Scientist: A tryptophan on one strand of our target, an FHA domain-containing protein from Oceanispirochaeta, lies at the centre of the site covered by a 71-residue minibinder.

The target sequence is: MQKTKWFLEGLIKGDSRWNIPIDKGETQIGRSTECDLILQAPSVSRIHGIIKIFADGVYLKDLGSRNGTYINGVRIVDEKKLSINDIIRFGELEFCLRELEEEDEKTQIDMEKQQETDFIRLYGLSSREEEVLYLLIKGLKTKEIARRLFISQGTAKNHVLSIYTKTDCHSRIEIARKYQDF

The starting binder is: MRLEVIFREGDNFLIILYKDGKLYVDFFEDGKRVLGEEPAEEIEKNKEKYKKILGDFFEKLEFVIKDILNQ

Predicted starting complex, target first:
Amino acid sequence: MQKTKWFLEGLIKGDSRWNIPIDKGETQIGRSTECDLILQAPSVSRIHGIIKIFADGVYLKDLGSRNGTYINGVRIVDEKKLSINDIIRFGELEFCLRELEEEDEKTQIDMEKQQETDFIRLYGLSSREEEVLYLLIKGLKTKEIARRLFISQGTAKNHVLSIYTKTDCHSRIEIARKYQDF
Amino acid sequence: MRLEVIFREGDNFLIILYKDGKLYVDFFEDGKRVLGEEPAEEIEKNKEKYKKILGDFFEKLEFVIKDILNQ
Repeated sequence: MQKTKWFLEGLIKGDSRWNIPIDKGETQIGRSTECDLILQAPSVSRIHGIIKIFADGVYLKDLGSRNGTYINGVRIVDEKKLSINDIIRFGELEFCLRELEEEDEKTQIDMEKQQETDFIRLYGLSSREEEVLYLLIKGLKTKEIARRLFISQGTAKNHVLSIYTKTDCHSRIEIARKYQDF
Repeated sequence: MRLEVIFREGDNFLIILYKDGKLYVDFFEDGKRVLGEEPAEEIEKNKEKYKKILGDFFEKLEFVIKDILNQ
């Protein structure tokens, strides 16, 4: 997979997630078999929307859908630039726009992965807590973390508290600094 | 609900289908079907076999489903 920079993260049943690479200049979305991403749900129009990749970013446009296309709960009427971690909805189906790091992740990871693994191992963080930590450091609030990870606010709060306990931190700023200085 | 993602390189197609709570994989090599609705769980049990069959498409499949199997 070369040059894939963005992907859509979609919820399947429970906490399972589908990762859909967006690596074409245009990705047409809808129920039609002519679309690049085929969503067979009654709330999705045959030709519902389109994602376009430009040099300056990723854009989303509704193509006259019946039930609308939304960014972070707001129905769009014009083409809009997406931000990383935006919640995108086509009818009733939600996705989160994610950024994929450089593909050399495997090659350079042997050294950097050891450093990241050492932090997680030193403080005994679970894989789910690692995901929560990443979003916490980026400045997301517990509610936003819950939404991004498709978990309840209570579950997200418990993970945040567990991270604070395990790392002996008392604030987001403190944990971000400790991670940065590691 | 039914979701479908298609990856294409020339006449080679990887189709990943989510239906009825399960994932299935179709694969076409040179326009001919090599895998027909193969359950993704079977592919994950036999990675070496399917890496030979899917070639470069195997990495795309793994990326799409990596967070399904971490639950």

Colleague: All structures and binding outcomes here are computed rather than measured. Each round edits the best binder so far, the parent.

Scientist: Round 1 pairs Val5Ile with Ile16Leu. Val5, on the binder's first strand, touches target Trp18, Ile20 and Leu37, while Ile16, on its second, also meets Trp18. What happens?

Colleague: The pair is predicted to bind better and becomes the parent. Ile5 trades target Leu37 for Leu39, Leu16 stays against Trp18, and binder Glu4 and Ile6 gain backbone hydrogen bonds to target Gln40 and Ile38. Improved strand pairing may explain it, though neither edit can be credited alone.

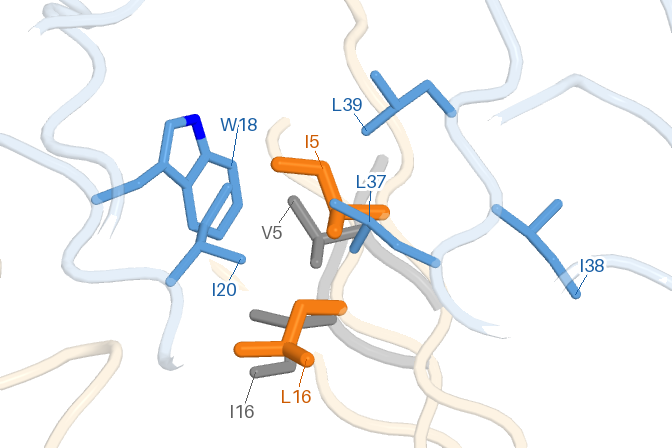
Val5Ile and Ile16Leu, with the old binder overlaid on the new pose, old side chains gray, new ones orange, and target Trp18, Ile20, Leu37, Ile38 and Leu39 blue. Dashes in these pictures mark polar contacts in a single prediction; some don't hold up in repeat predictions, and the text doesn't count them.

Scientist: Round 2 makes Phe63Thr and Lys66Tyr in the third helix. Phe63 rests against target Phe7, Asn19, Pro21 and Leu100, and Lys66 grazes Asn19.

Colleague: This comes out far behind in the prediction and is dropped. No reliable bound arrangement emerges. Threonine is probably too small to replace the ring, but Tyr66 could also be responsible.

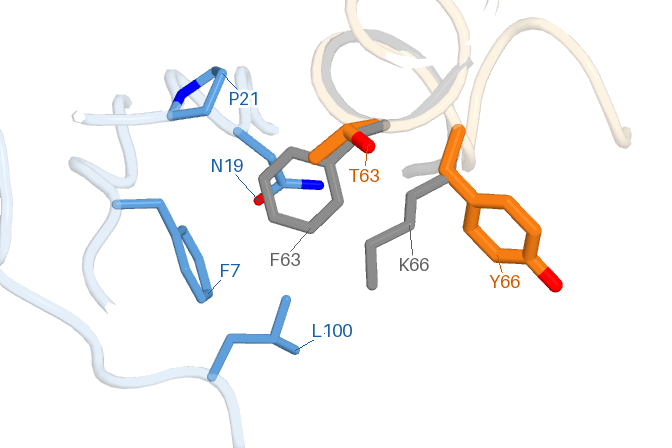
Phe63Thr and Lys66Tyr overlaid on the parent's pose, beside target Phe7, Asn19, Pro21 and Leu100.

Scientist: What about Leu3Asp in round 3? That loop leucine contacts target Trp18 and Leu93.

Colleague: It is predicted to bind more tightly, so it stays. Asp3 only brushes target Ile12 and Trp18, binder Phe13 picks up target Thr33, and binder Glu4 loses its bond to target Gln40. These contacts don't readily explain the gain.

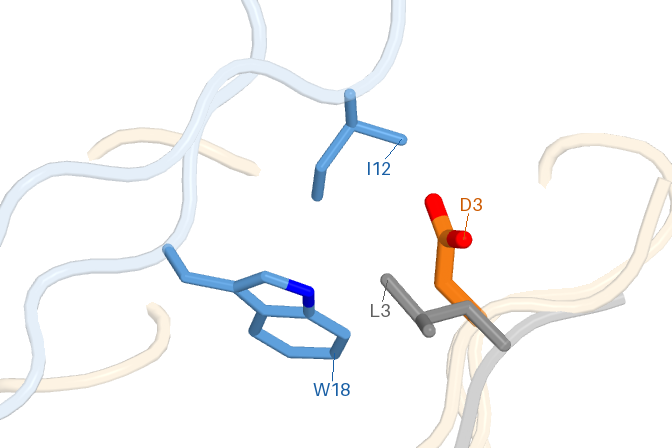
Leu3Asp near target Ile12 and Trp18, with the old binder overlaid on the new pose.

Scientist: Round 4 combines Ile6Val and Leu16Phe. Ile6 meets target Ile38 through packing and a backbone hydrogen bond, and Leu16 leans on target Trp18.

Colleague: The prediction is about level, and the parent stands. Both replacements keep those contacts, which suggests some latitude in hydrophobic size.

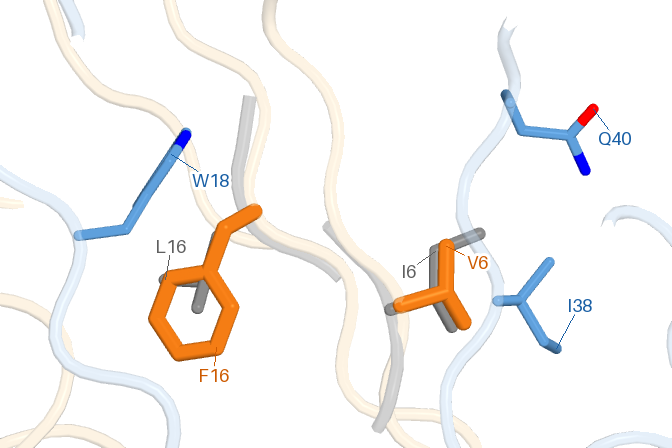
Ile6Val and Leu16Phe with target Trp18, Ile38 and Gln40.

Scientist: Round 5 is Tyr18Phe, on the binder's second strand, where the tyrosine touches target Ile12 and Trp18.

Colleague: Predicted binding is essentially unchanged, so tyrosine remains. Phenylalanine reaches the same residues, implying that the hydroxyl adds little in this parent.

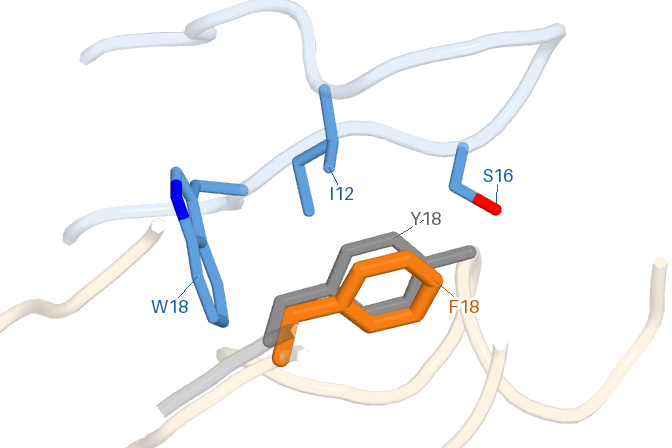
Tyr18Phe with target Ile12, Ser16 and Trp18.

Scientist: Round 6 brings Arg2Leu, in the opening loop. The arginine has no lasting target contact. How does leucine fare?

Colleague: It is predicted to bind far better and is carried forward. Leu2 nestles among target Trp18, Leu39, Leu93 and Phe95, with a backbone hydrogen bond to Trp18. Binder Tyr18 also gains a hydrogen bond to target Ser16. Leucine likely buries a hydrophobic patch that suits charged arginine poorly.

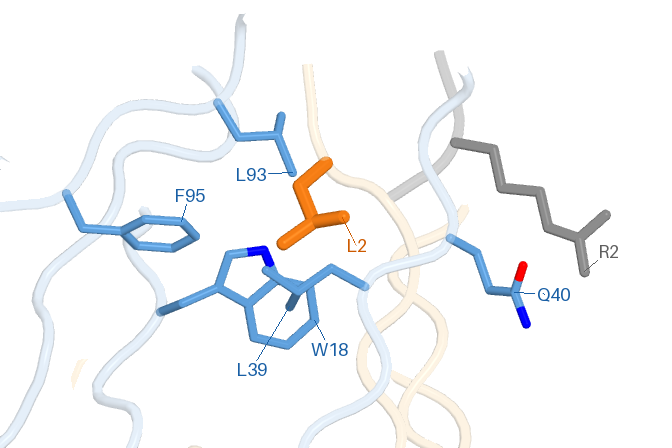
Arg2Leu among target Trp18, Leu39, Gln40, Leu93 and Phe95, with the old binder overlaid on the new pose.

Scientist: In round 7, Gly36Ile changes a loop residue with no steady partner on the target.

Colleague: It roughly ties in the prediction and isn't kept. Ile36 finds no partner either, and small contact gains and losses elsewhere may cancel.

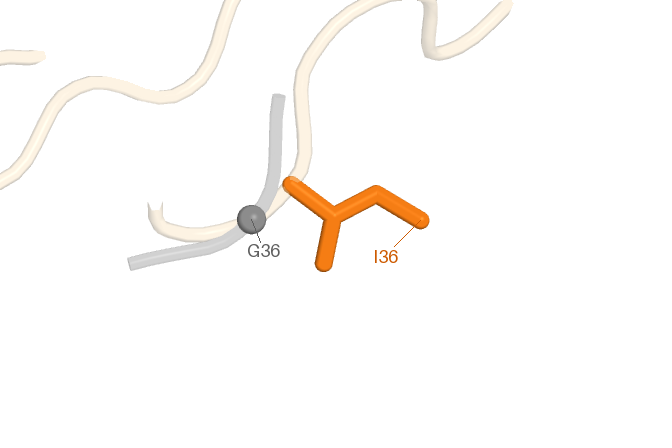
Gly36Ile, with no target residue near enough to draw.

Scientist: Round 8 makes Lys60Ser and Phe63Tyr in the third helix. Lys60 touches target Pro21 and forms a salt bridge with Asp23, while Phe63 covers target Phe7, Asn19, Pro21 and Leu100.

Colleague: The variant is predicted to bind far more weakly and is set aside. Ser60 loses the salt bridge, and Tyr63 no longer reaches target Leu100. Either the missing charge or a hydroxyl in hydrophobic surroundings could be costly, and this round can't separate them.

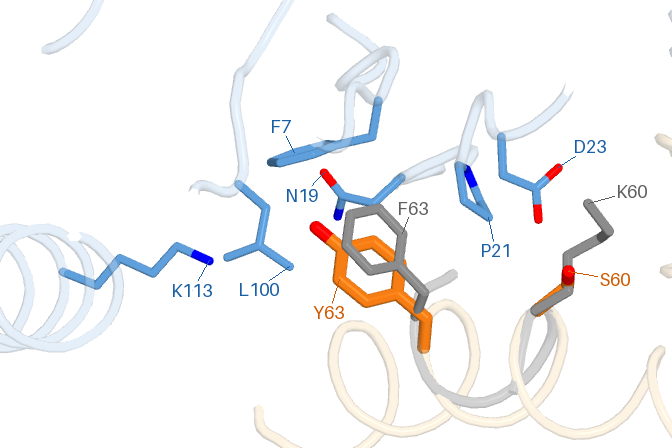
Lys60Ser and Phe63Tyr with target Phe7, Asn19, Pro21, Asp23 and Leu100.

Scientist: And Glu59Asp in round 9? Glu59 is on the same helix, without consistent target contact.

Colleague: Predicted binding barely moves, so the parent holds. Asp59 keeps the charge and likewise stays off the target, presumably why it matters little.

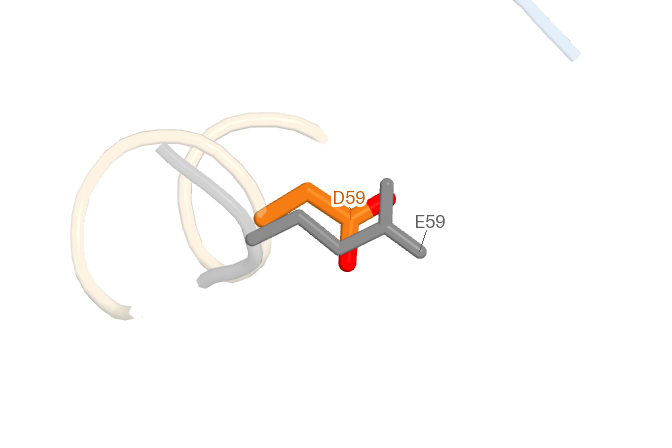
Glu59Asp, with no target residue close enough to show.

Scientist: Round 10 is Phe7Tyr, on the binder's first strand. Its ring lies against target Ile20, Pro21 and Leu37.

Colleague: That is predicted to bind far worse, and phenylalanine stays. Tyr7 keeps target Ile20 and Leu37, but both it and binder Lys60 lose target Pro21. This nonpolar spot seems to accommodate a hydroxyl poorly.

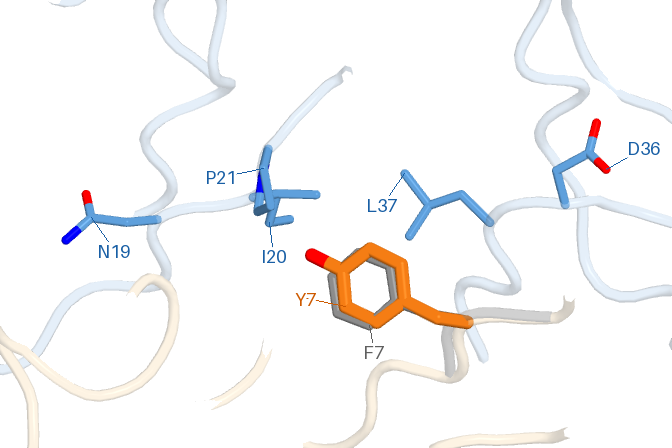
Phe7Tyr with target Asn19, Ile20, Pro21, Asp36 and Leu37.

Scientist: Round 11 tries Leu2Phe, where leucine contacts target Trp18, Leu39, Leu93 and Phe95. What does a ring do?

Colleague: It comes out behind in the prediction, so leucine is retained. Phe2 keeps the backbone bond to target Trp18 but misses Leu39, and binder Tyr18 loses target Ser16. A branched side chain may fit this patch better than a flat ring.

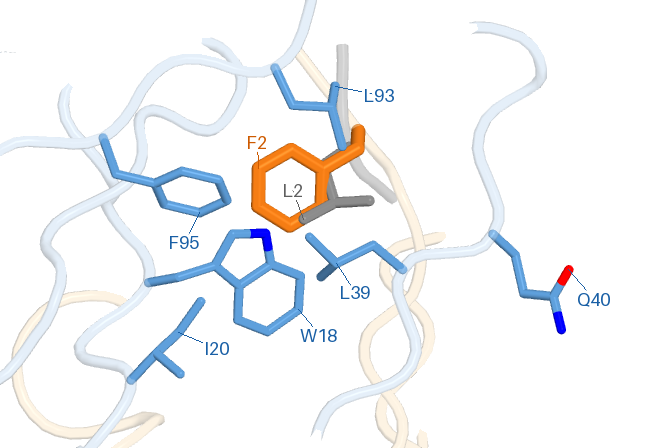
Leu2Phe with target Trp18, Ile20, Leu39, Gln40, Leu93 and Phe95.

Scientist: Round 12 joins Ile15Ser, on the second strand, with Glu38Val, in a loop. Neither original residue steadily touches the target.

Colleague: Together they come out ahead in the prediction and form the new parent. Neither replacement engages the target. Binder Glu4 regains its backbone bond to target Gln40, binder Leu2 trades target Phe95 for Gln40, and binder Tyr18 loses some contact. The effect may be indirect, and neither edit is isolated.

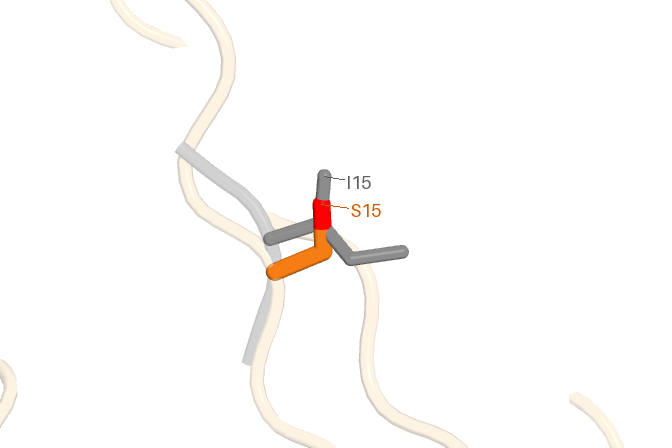
Ile15Ser, with no target residue within drawing range.

Scientist: Round 13 reverses a charge with Lys19Glu, at a second-strand position lacking stable target contact.

Colleague: The two are predicted to bind about equally, and lysine remains. Glu19 makes no lasting contact either, so this charge appears unimportant to the interface.

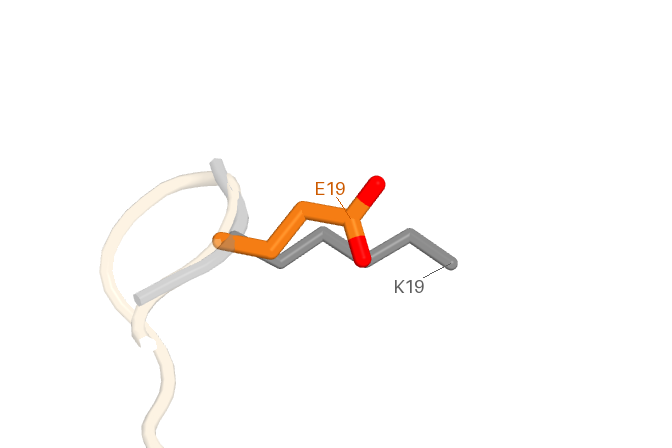
Lys19Glu, with no target residue nearby to display.

Scientist: Round 14 combines Leu2Glu and Lys66Phe. Leu2 now touches target Trp18, Leu39, Gln40 and Leu93, while Lys66, on the binder's third helix, has no regular target partner.

Colleague: This is predicted to bind far worse and is discarded. The binder has no dependable placement. Putting a carboxylate against the hydrophobic patch is a plausible cause, although Phe66 may contribute.

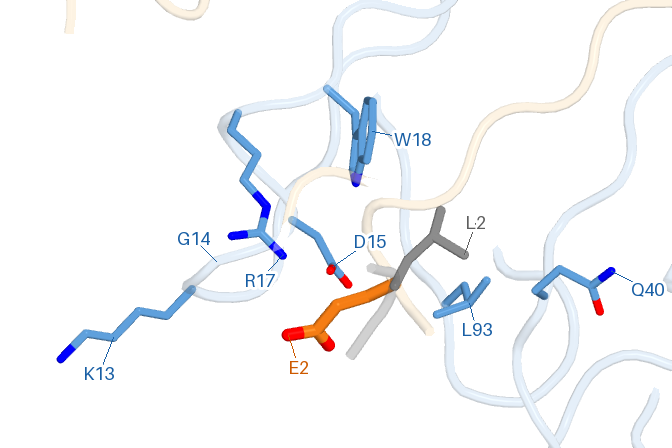
Leu2Glu overlaid on the parent's pose, near target residues including Asp15, Arg17, Trp18, Gln40 and Leu93.

Scientist: Round 15 makes Leu2Ala alone, replacing that same leucine against target Trp18, Leu39, Gln40 and Leu93.

Colleague: Alanine falls far behind in the prediction, leaving the parent in place. Again the bound arrangement is uncertain. A methyl group probably covers too little of the patch, though that is an incomplete explanation, since earlier designs dock with Arg2 making no steady contact.

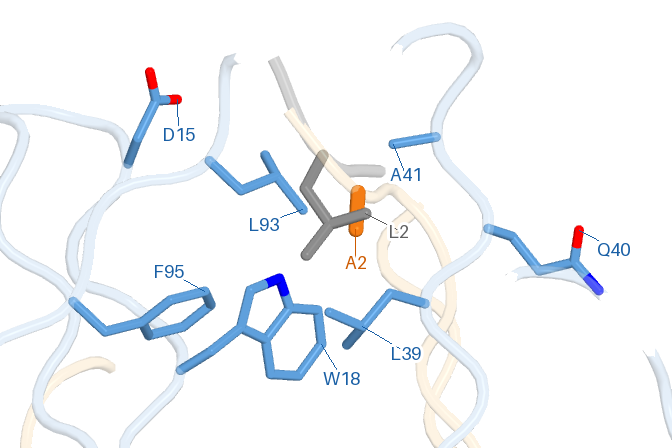
Leu2Ala with target residues including Trp18, Leu39, Gln40, Leu93 and Phe95.

Scientist: Which design is best overall?

Colleague: The one from round 12, carrying Arg2Leu, Leu3Asp, Val5Ile, Ile15Ser, Ile16Leu and Glu38Val. It is predicted to bind far better than the start, with a confidently modelled interface.

Its sequence is: MLDEIIFREGDNFLSLLYKDGKLYVDFFEDGKRVLGEVPAEEIEKNKEKYKKILGDFFEKLEFVIKDILNQ

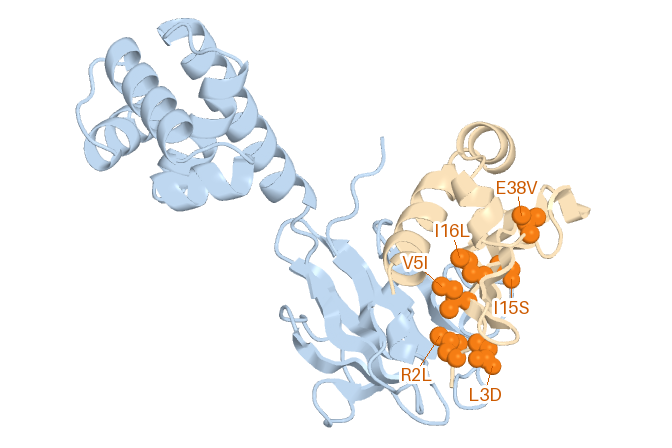
The whole final complex, with the target pale blue, the binder pale orange and side chains that differ from the start as orange spheres.

Scientist: So what does this target want from a binder?

Colleague: The predictions favor hydrophobic cover around target Trp18. Leucine is the best residue tried at binder position 2, supported by Ile5, Leu16, Tyr18, Leu23 and Val64. Positions 16 and 18 also tolerate phenylalanine.

They also favor strand pairing, with binder Glu4, Ile6 and Arg8 bonding backbone to backbone with target Gln40, Ile38 and Asp36, and Arg8 adding a salt bridge to Asp36. Binder Phe7 and Phe63 supply nonpolar rings beside target Pro21, while binder Lys60 pairs with target Asp23 and binder Asp67 hydrogen bonds to target Asn19.

The predictions argue against tiny, charged or aromatic residues at binder position 2, and against tyrosine at 7. Replacing Lys60, Phe63 or Lys66 looks risky, though that evidence comes only from paired edits. Changes away from the interface are mostly neutral, but can apparently help indirectly.